Q: What surface does the binder cover on this target, a dehydrogenase?

A: It covers a mostly helical patch and nearby loops, with a nonpolar centre and charged edges. All structures and binding outcomes here are computed, not measured.

Q: The target sequence is: MVGIPTGSGQFKNAPAALLGEPEFYLQRPGFWHGGAGIAACWYGAATAIAEHLRRSPRVMHNPFSAAHLGAIDAQLSAARLMLHDLATTIDSAPTESHQFAVIQLRSLMDRICRDVIERAALALGPVSLCCDAEHAQRCADLAAFIRQSHAEKDEQWLGEQLSAREATPWQL

The starting binder is: SLDDVTSAKVFPGERDDKSKAFIVLMNENGMVLAIRLVQVDSKGTKRVEYKGRRFAVHYEEVEDGFVARIEEVPPN

Predicted complex (target, then binder):
């Protein structure tokens, strides 16, 4: 069938903004269409918030701010590994839905994003939030973005799947 | 630069409300620079601004969401 109209999918090939994704496997269509892409975007938004804190002079001069950044890093480092693993898994079986793994990742990222927003606020203090509109906007945007998820229903479904399994899922 | 927008992604805004979508602007490292909740059709273009630079995000609804591309709009 010659059913794809030529005009609807064609754009001029020399845009002013050039493409360039940082992770090769994150550019794959299956990853971005399967619900894993939104979790990767939540991660990217959390890293922008974390980067703002990392560059703050408060981290060098306030041990509580440093502790918050350390806690944020632990969560983001774990999330990064899980994202990488899921991307590899999708690449090896691109026609599978990967429903459990995608929902699991999204559930985790929802919790991580909420914690990153809260810890960054504590680490930077109220004056910094009032005086840095860009950071405040990033936090508000991410908070709105993650509220589109149905995390409690997703977590219920994950639990039901795990309870139905005969083998323990947490072996090293 | 970490502030250089290099790509955009578009996601449905609400599960049961296809009239809205999130436009997500990213740098080359996958860091999200901006998120915008906008009204959308099945296909179109939204103008977005980040740090004084203007972009056109061209989007089209597909089976499982949206495809999108971004280009910088010249100054007026």

How do they meet?

A: The binder's Phe11, Phe22, Val24 and Ile35 gather around target Phe145. Its Met31 and Val32 lie along the helix carrying target Gly44 and Ala48, while its Lys9, Arg36 and Lys51 form salt bridges. Each mutant is compared with the parent sequence, the best design up to that point.

Q: What does K9L+G13E do?

A: Predicted binding is reduced. In the parent, binder Lys9 forms a salt bridge with target Glu21, and binder Gly13 grazes target Gln148. The mutant cannot be placed reliably, and either swap could be responsible.

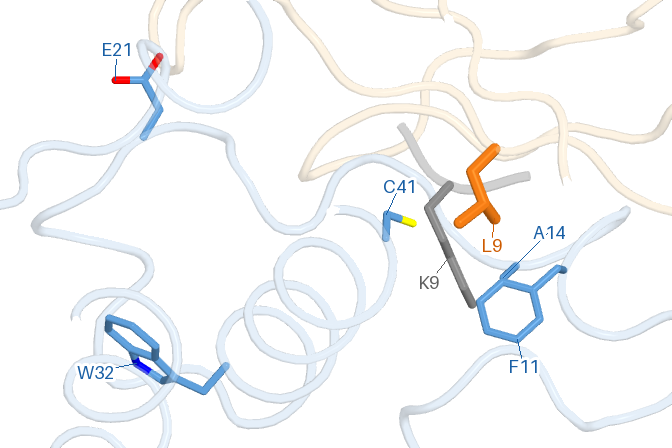
K9L near target Glu21 and Trp32, with the old side chain gray, the new one orange and target residues blue. Here and below, any dashes link polar atoms that lie close in one sampled model; only those that persist from model to model count as bonds in the text.

Q: What about V67W?

A: It is predicted to be harmless. The binder shifts, but neither valine nor the much larger tryptophan keeps a steady hold on the target from this strand. The parent stays.

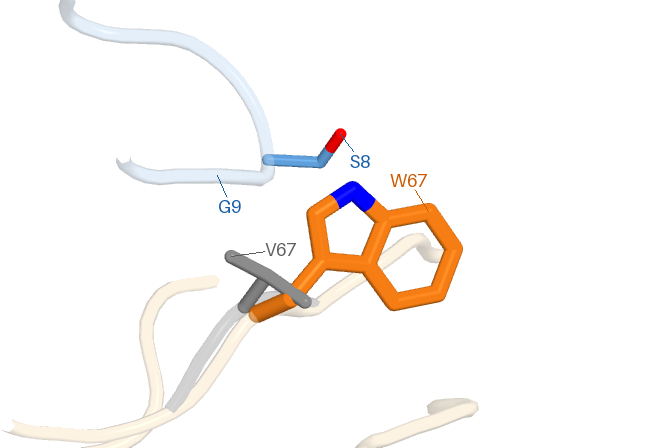
V67W near target Ser8 and Gly9, with the old binder laid onto the new pose.

Q: And E28H+I35R?

A: Computed binding goes down sharply, leaving no dependable binding geometry. Binder Glu28 has no lasting target contact, whereas Ile35 rests against target Asp141 and Phe145. A charge at the edge of that nonpolar cluster is the likelier problem, though the swaps are not separated.

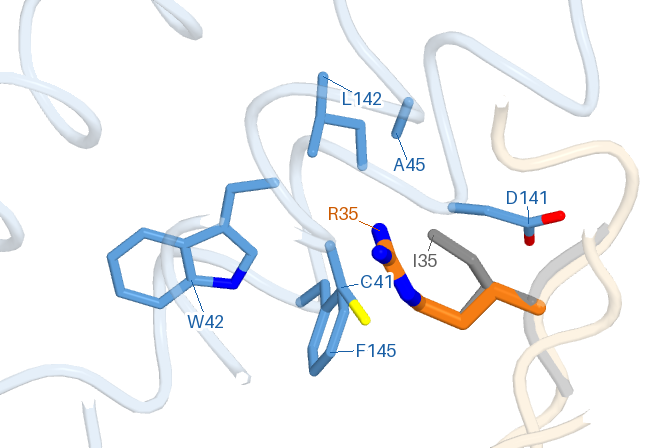
I35R near target Asp141 and Phe145, with the mutant laid onto the parent's pose.

Q: How does R15L fare?

A: Predicted binding is essentially unchanged. Binder Arg15, in a loop, only brushes target His150. Leucine settles against that ring as the binder moves, but the closer contact brings no clear advantage, so arginine stays.

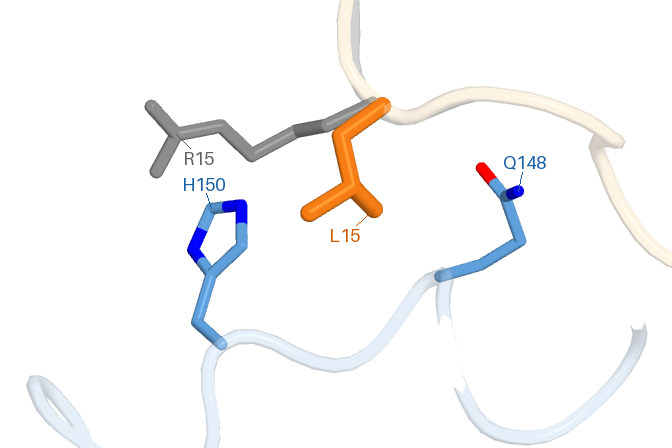
R15L beside target Gln148 and His150, with the old binder laid onto the new pose.

Q: What happens with F66R+E72Q?

A: The pair is predicted to be harmless, but is not kept. Neither strand position consistently touches the target, before or after. The binder repositions, bringing its Arg15 against target His150.

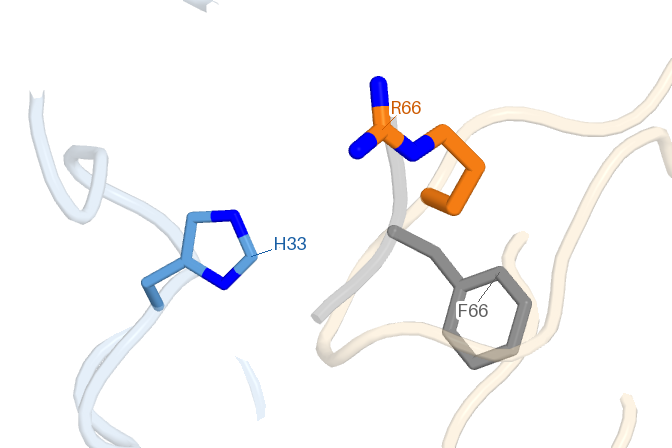
F66R near target His33.

Q: What does S7A+K9M do?

A: It gives a predicted gain and becomes the parent sequence. Binder position 9 trades its salt bridge with target Glu21 for packing against target Trp32, while position 7 moves its faint contact from target Glu21 to Leu18. The binder shifts, its Arg15 meeting target His150 and its Phe22 leaving target Gln148. Flexible, nonpolar methionine plausibly suits the tryptophan ring, but neither swap can be credited alone.

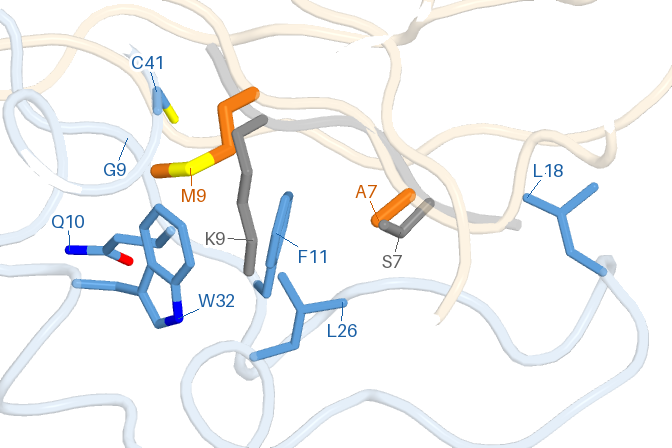
S7A+K9M near target Leu18 and Trp32.

Q: And V5S?

A: This mutant is expected to be a much weaker binder, with no trustworthy placement. Binder Val5 makes only light contact with target Leu18, which hardly explains so large an effect. Small, polar serine may leave a nonpolar spot uncovered.

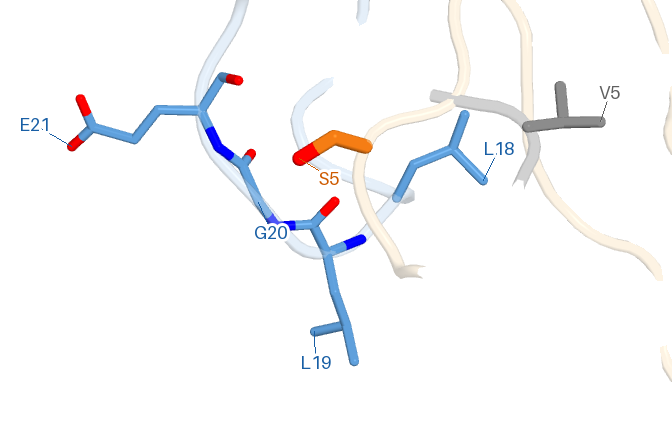
V5S near target Leu18 and Leu19, with the mutant laid onto the parent's pose.

Q: What about E28K?

A: Computed binding goes up, and the swap is carried forward. The binder moves, but neither residue at this loop position makes steady contact, so direct interactions do not explain the result. A positive charge may be better suited to the neighbourhood of target Glu21 and Glu23.

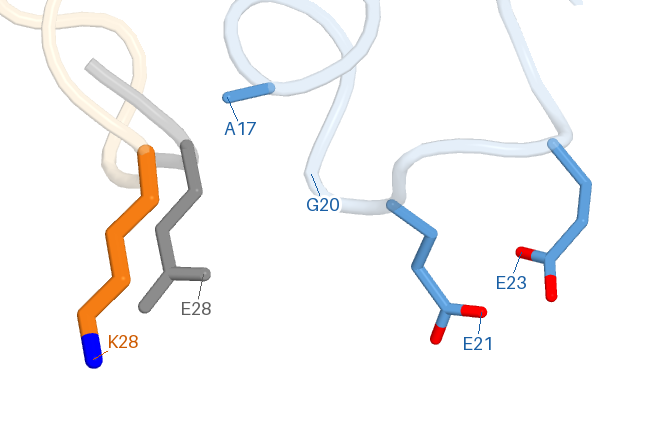
E28K near target Glu21 and Glu23.

Q: How does L2R fare?

A: It brings a large predicted loss. Binder Leu2 skims target Glu51 and Arg55, and with arginine the binding arrangement becomes uncertain. Repulsion from target Arg55 is one possible cause.

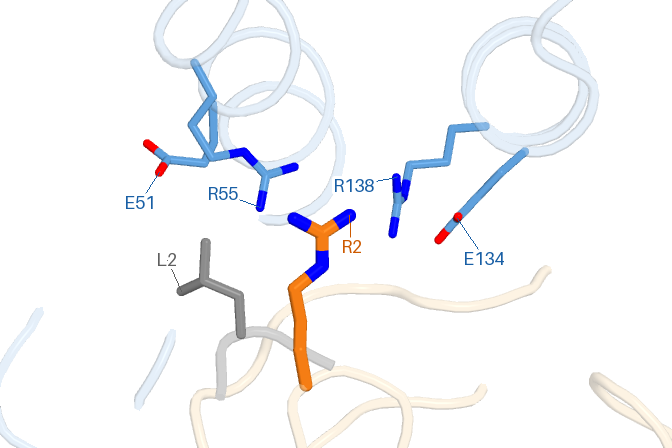
L2R near target Glu51 and Arg55.

Q: What happens with M31N?

A: Predicted binding is greatly reduced, and the mutant finds no clear seat. Binder Met31 lies across target Ala48 and Glu51. Shorter, polar asparagine probably cannot cover that stretch of helix.

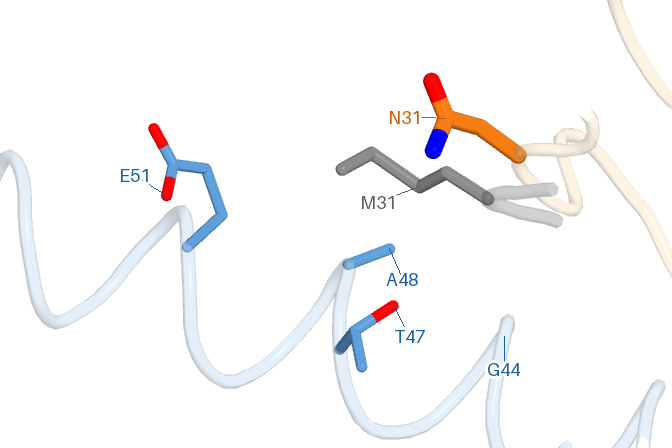
M31N near target Ala48 and Glu51.

Q: And V32E?

A: It is predicted to be very harmful. Binder Val32 nestles against target Cys41, Gly44 and Ala45, with a backbone-to-backbone hydrogen bond to Gly44. The mutant has no reliable fit, probably because this close approach would bury glutamate's charge.

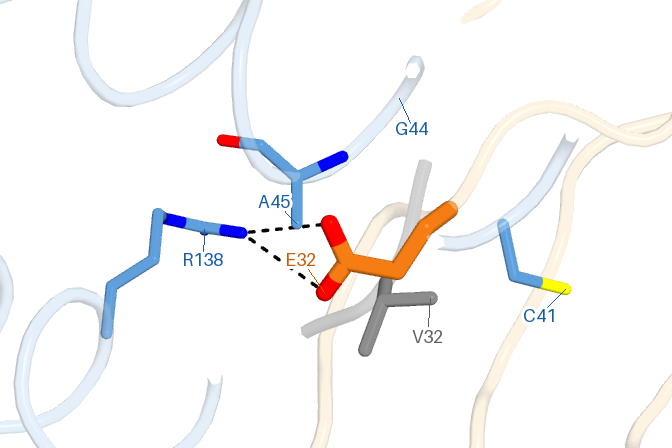
V32E near target Cys41, Gly44 and Ala45.

Q: What does A8E do?

A: Computed binding goes down steeply, and the binder's position becomes doubtful. Its Ala8, in the first strand, has no steady target contact, so lost contacts offer no explanation.

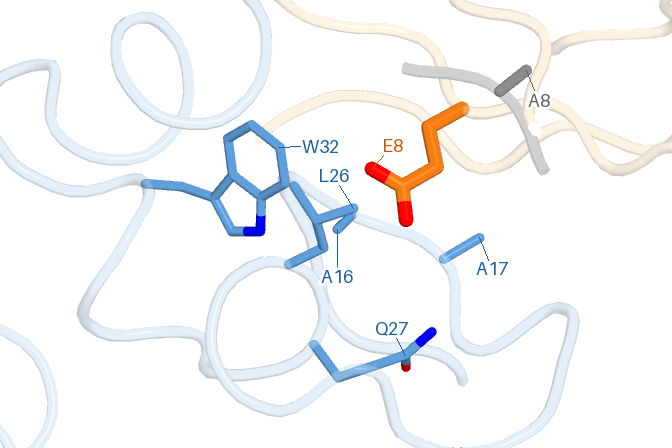
A8E near target Ala16, Leu26 and Trp32.

Q: What about A8L?

A: This too is a large predicted loss, again without a dependable placement. Since both a charged and a nonpolar replacement fare badly, size may be the issue. Larger side chains might disturb the binder's fold or its approach to the target.

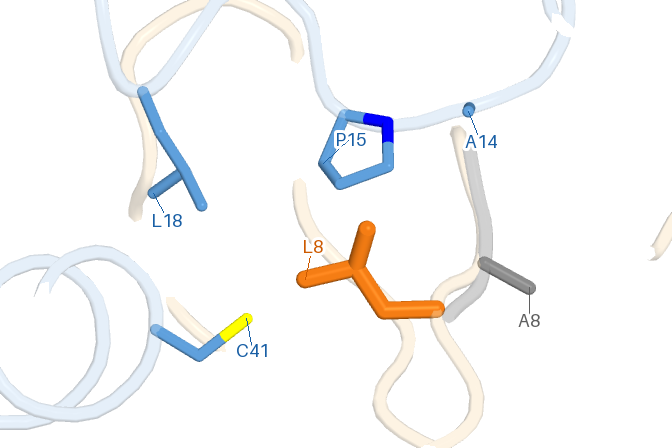
A8L near target Ala14 and Leu18, with the mutant laid onto the parent's pose.

Q: How does L2D fare?

A: Predicted binding is about unchanged, so leucine stays. Aspartate replaces a glancing contact with a salt bridge to target Arg55. As the binder shifts, its Met26 meets target Trp32 and its Val67 loses contact with target Phe11. Together with L2R, this suggests the site tolerates a short acidic side chain better than a long basic one.

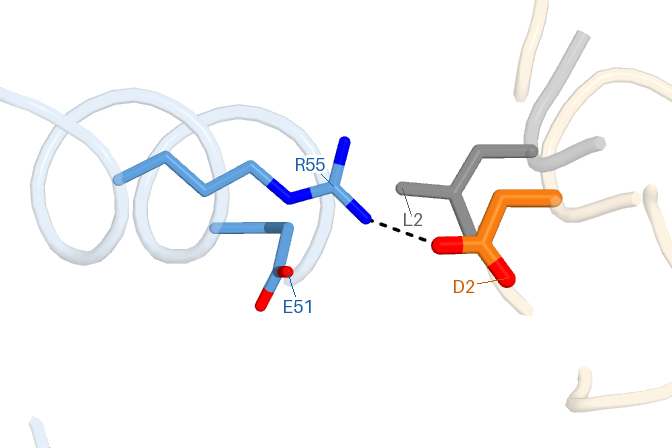
L2D near target Glu51 and Arg55.

Q: What happens with G13N?

A: It is predicted to be helpful and is kept. Where binder Gly13 only grazes target Gln148, asparagine hydrogen-bonds to it, a natural pairing of amides. The binder shifts, and its Arg15 now leans on target Gln148 and hydrogen-bonds to the backbone of target Ser149, while its Val67 leaves target Phe11. These new polar links probably steady the loop.

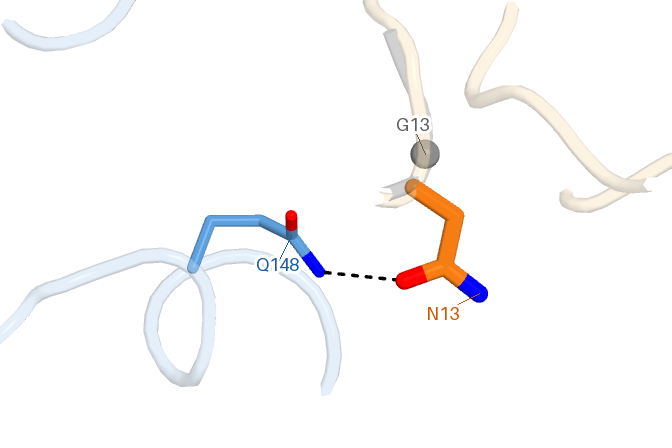
G13N beside target Gln148.

Q: Which design is best overall?

A: The one carrying S7A+K9M+G13N+E28K. It is expected to be a much stronger binder than the start, and its interface is modelled with confidence.

Its sequence is: SLDDVTAAMVFPNERDDKSKAFIVLMNKNGMVLAIRLVQVDSKGTKRVEYKGRRFAVHYEEVEDGFVARIEEVPPN

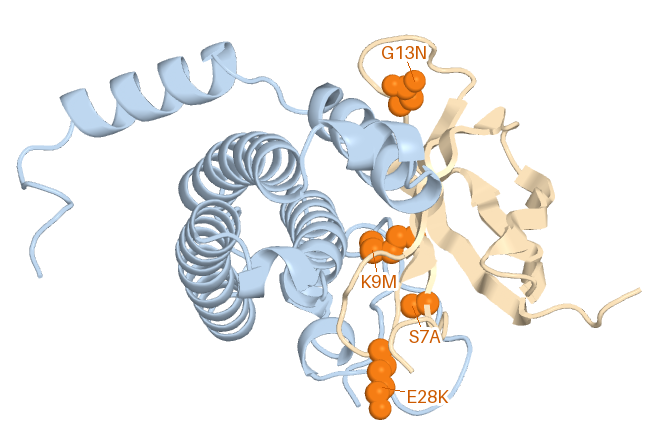
The final complex, with the target pale blue, the binder pale orange and side chains that differ from the start as orange spheres.

Q: What does this target want from a binder?

A: The predictions favor a nonpolar centre. Binder Phe11, Phe22, Val24 and Ile35 surround target Phe145, although only Ile35 is varied here, and never alone. Binder Val32 fits closely at target Gly44, Met31 covers target Ala48, and Val5 covers target Leu18. Binder Met9, introduced along with Ala7, joins Met26 against target Trp32.

At the edges, the predictions favor hydrogen bonds from binder Asn13 and Arg15 to the target's Gln148 to His150 stretch, and lysine over glutamate at binder position 28. Binder Tyr50 and Lys51 keep their polar links to target Arg138 and Glu134.

The swaps to avoid in the binder are polar or charged replacements at 5, 31, 32 and probably 35, larger side chains at 8, and arginine at 2. An added edge contact, as with R15L or L2D, does not by itself bring a predicted gain.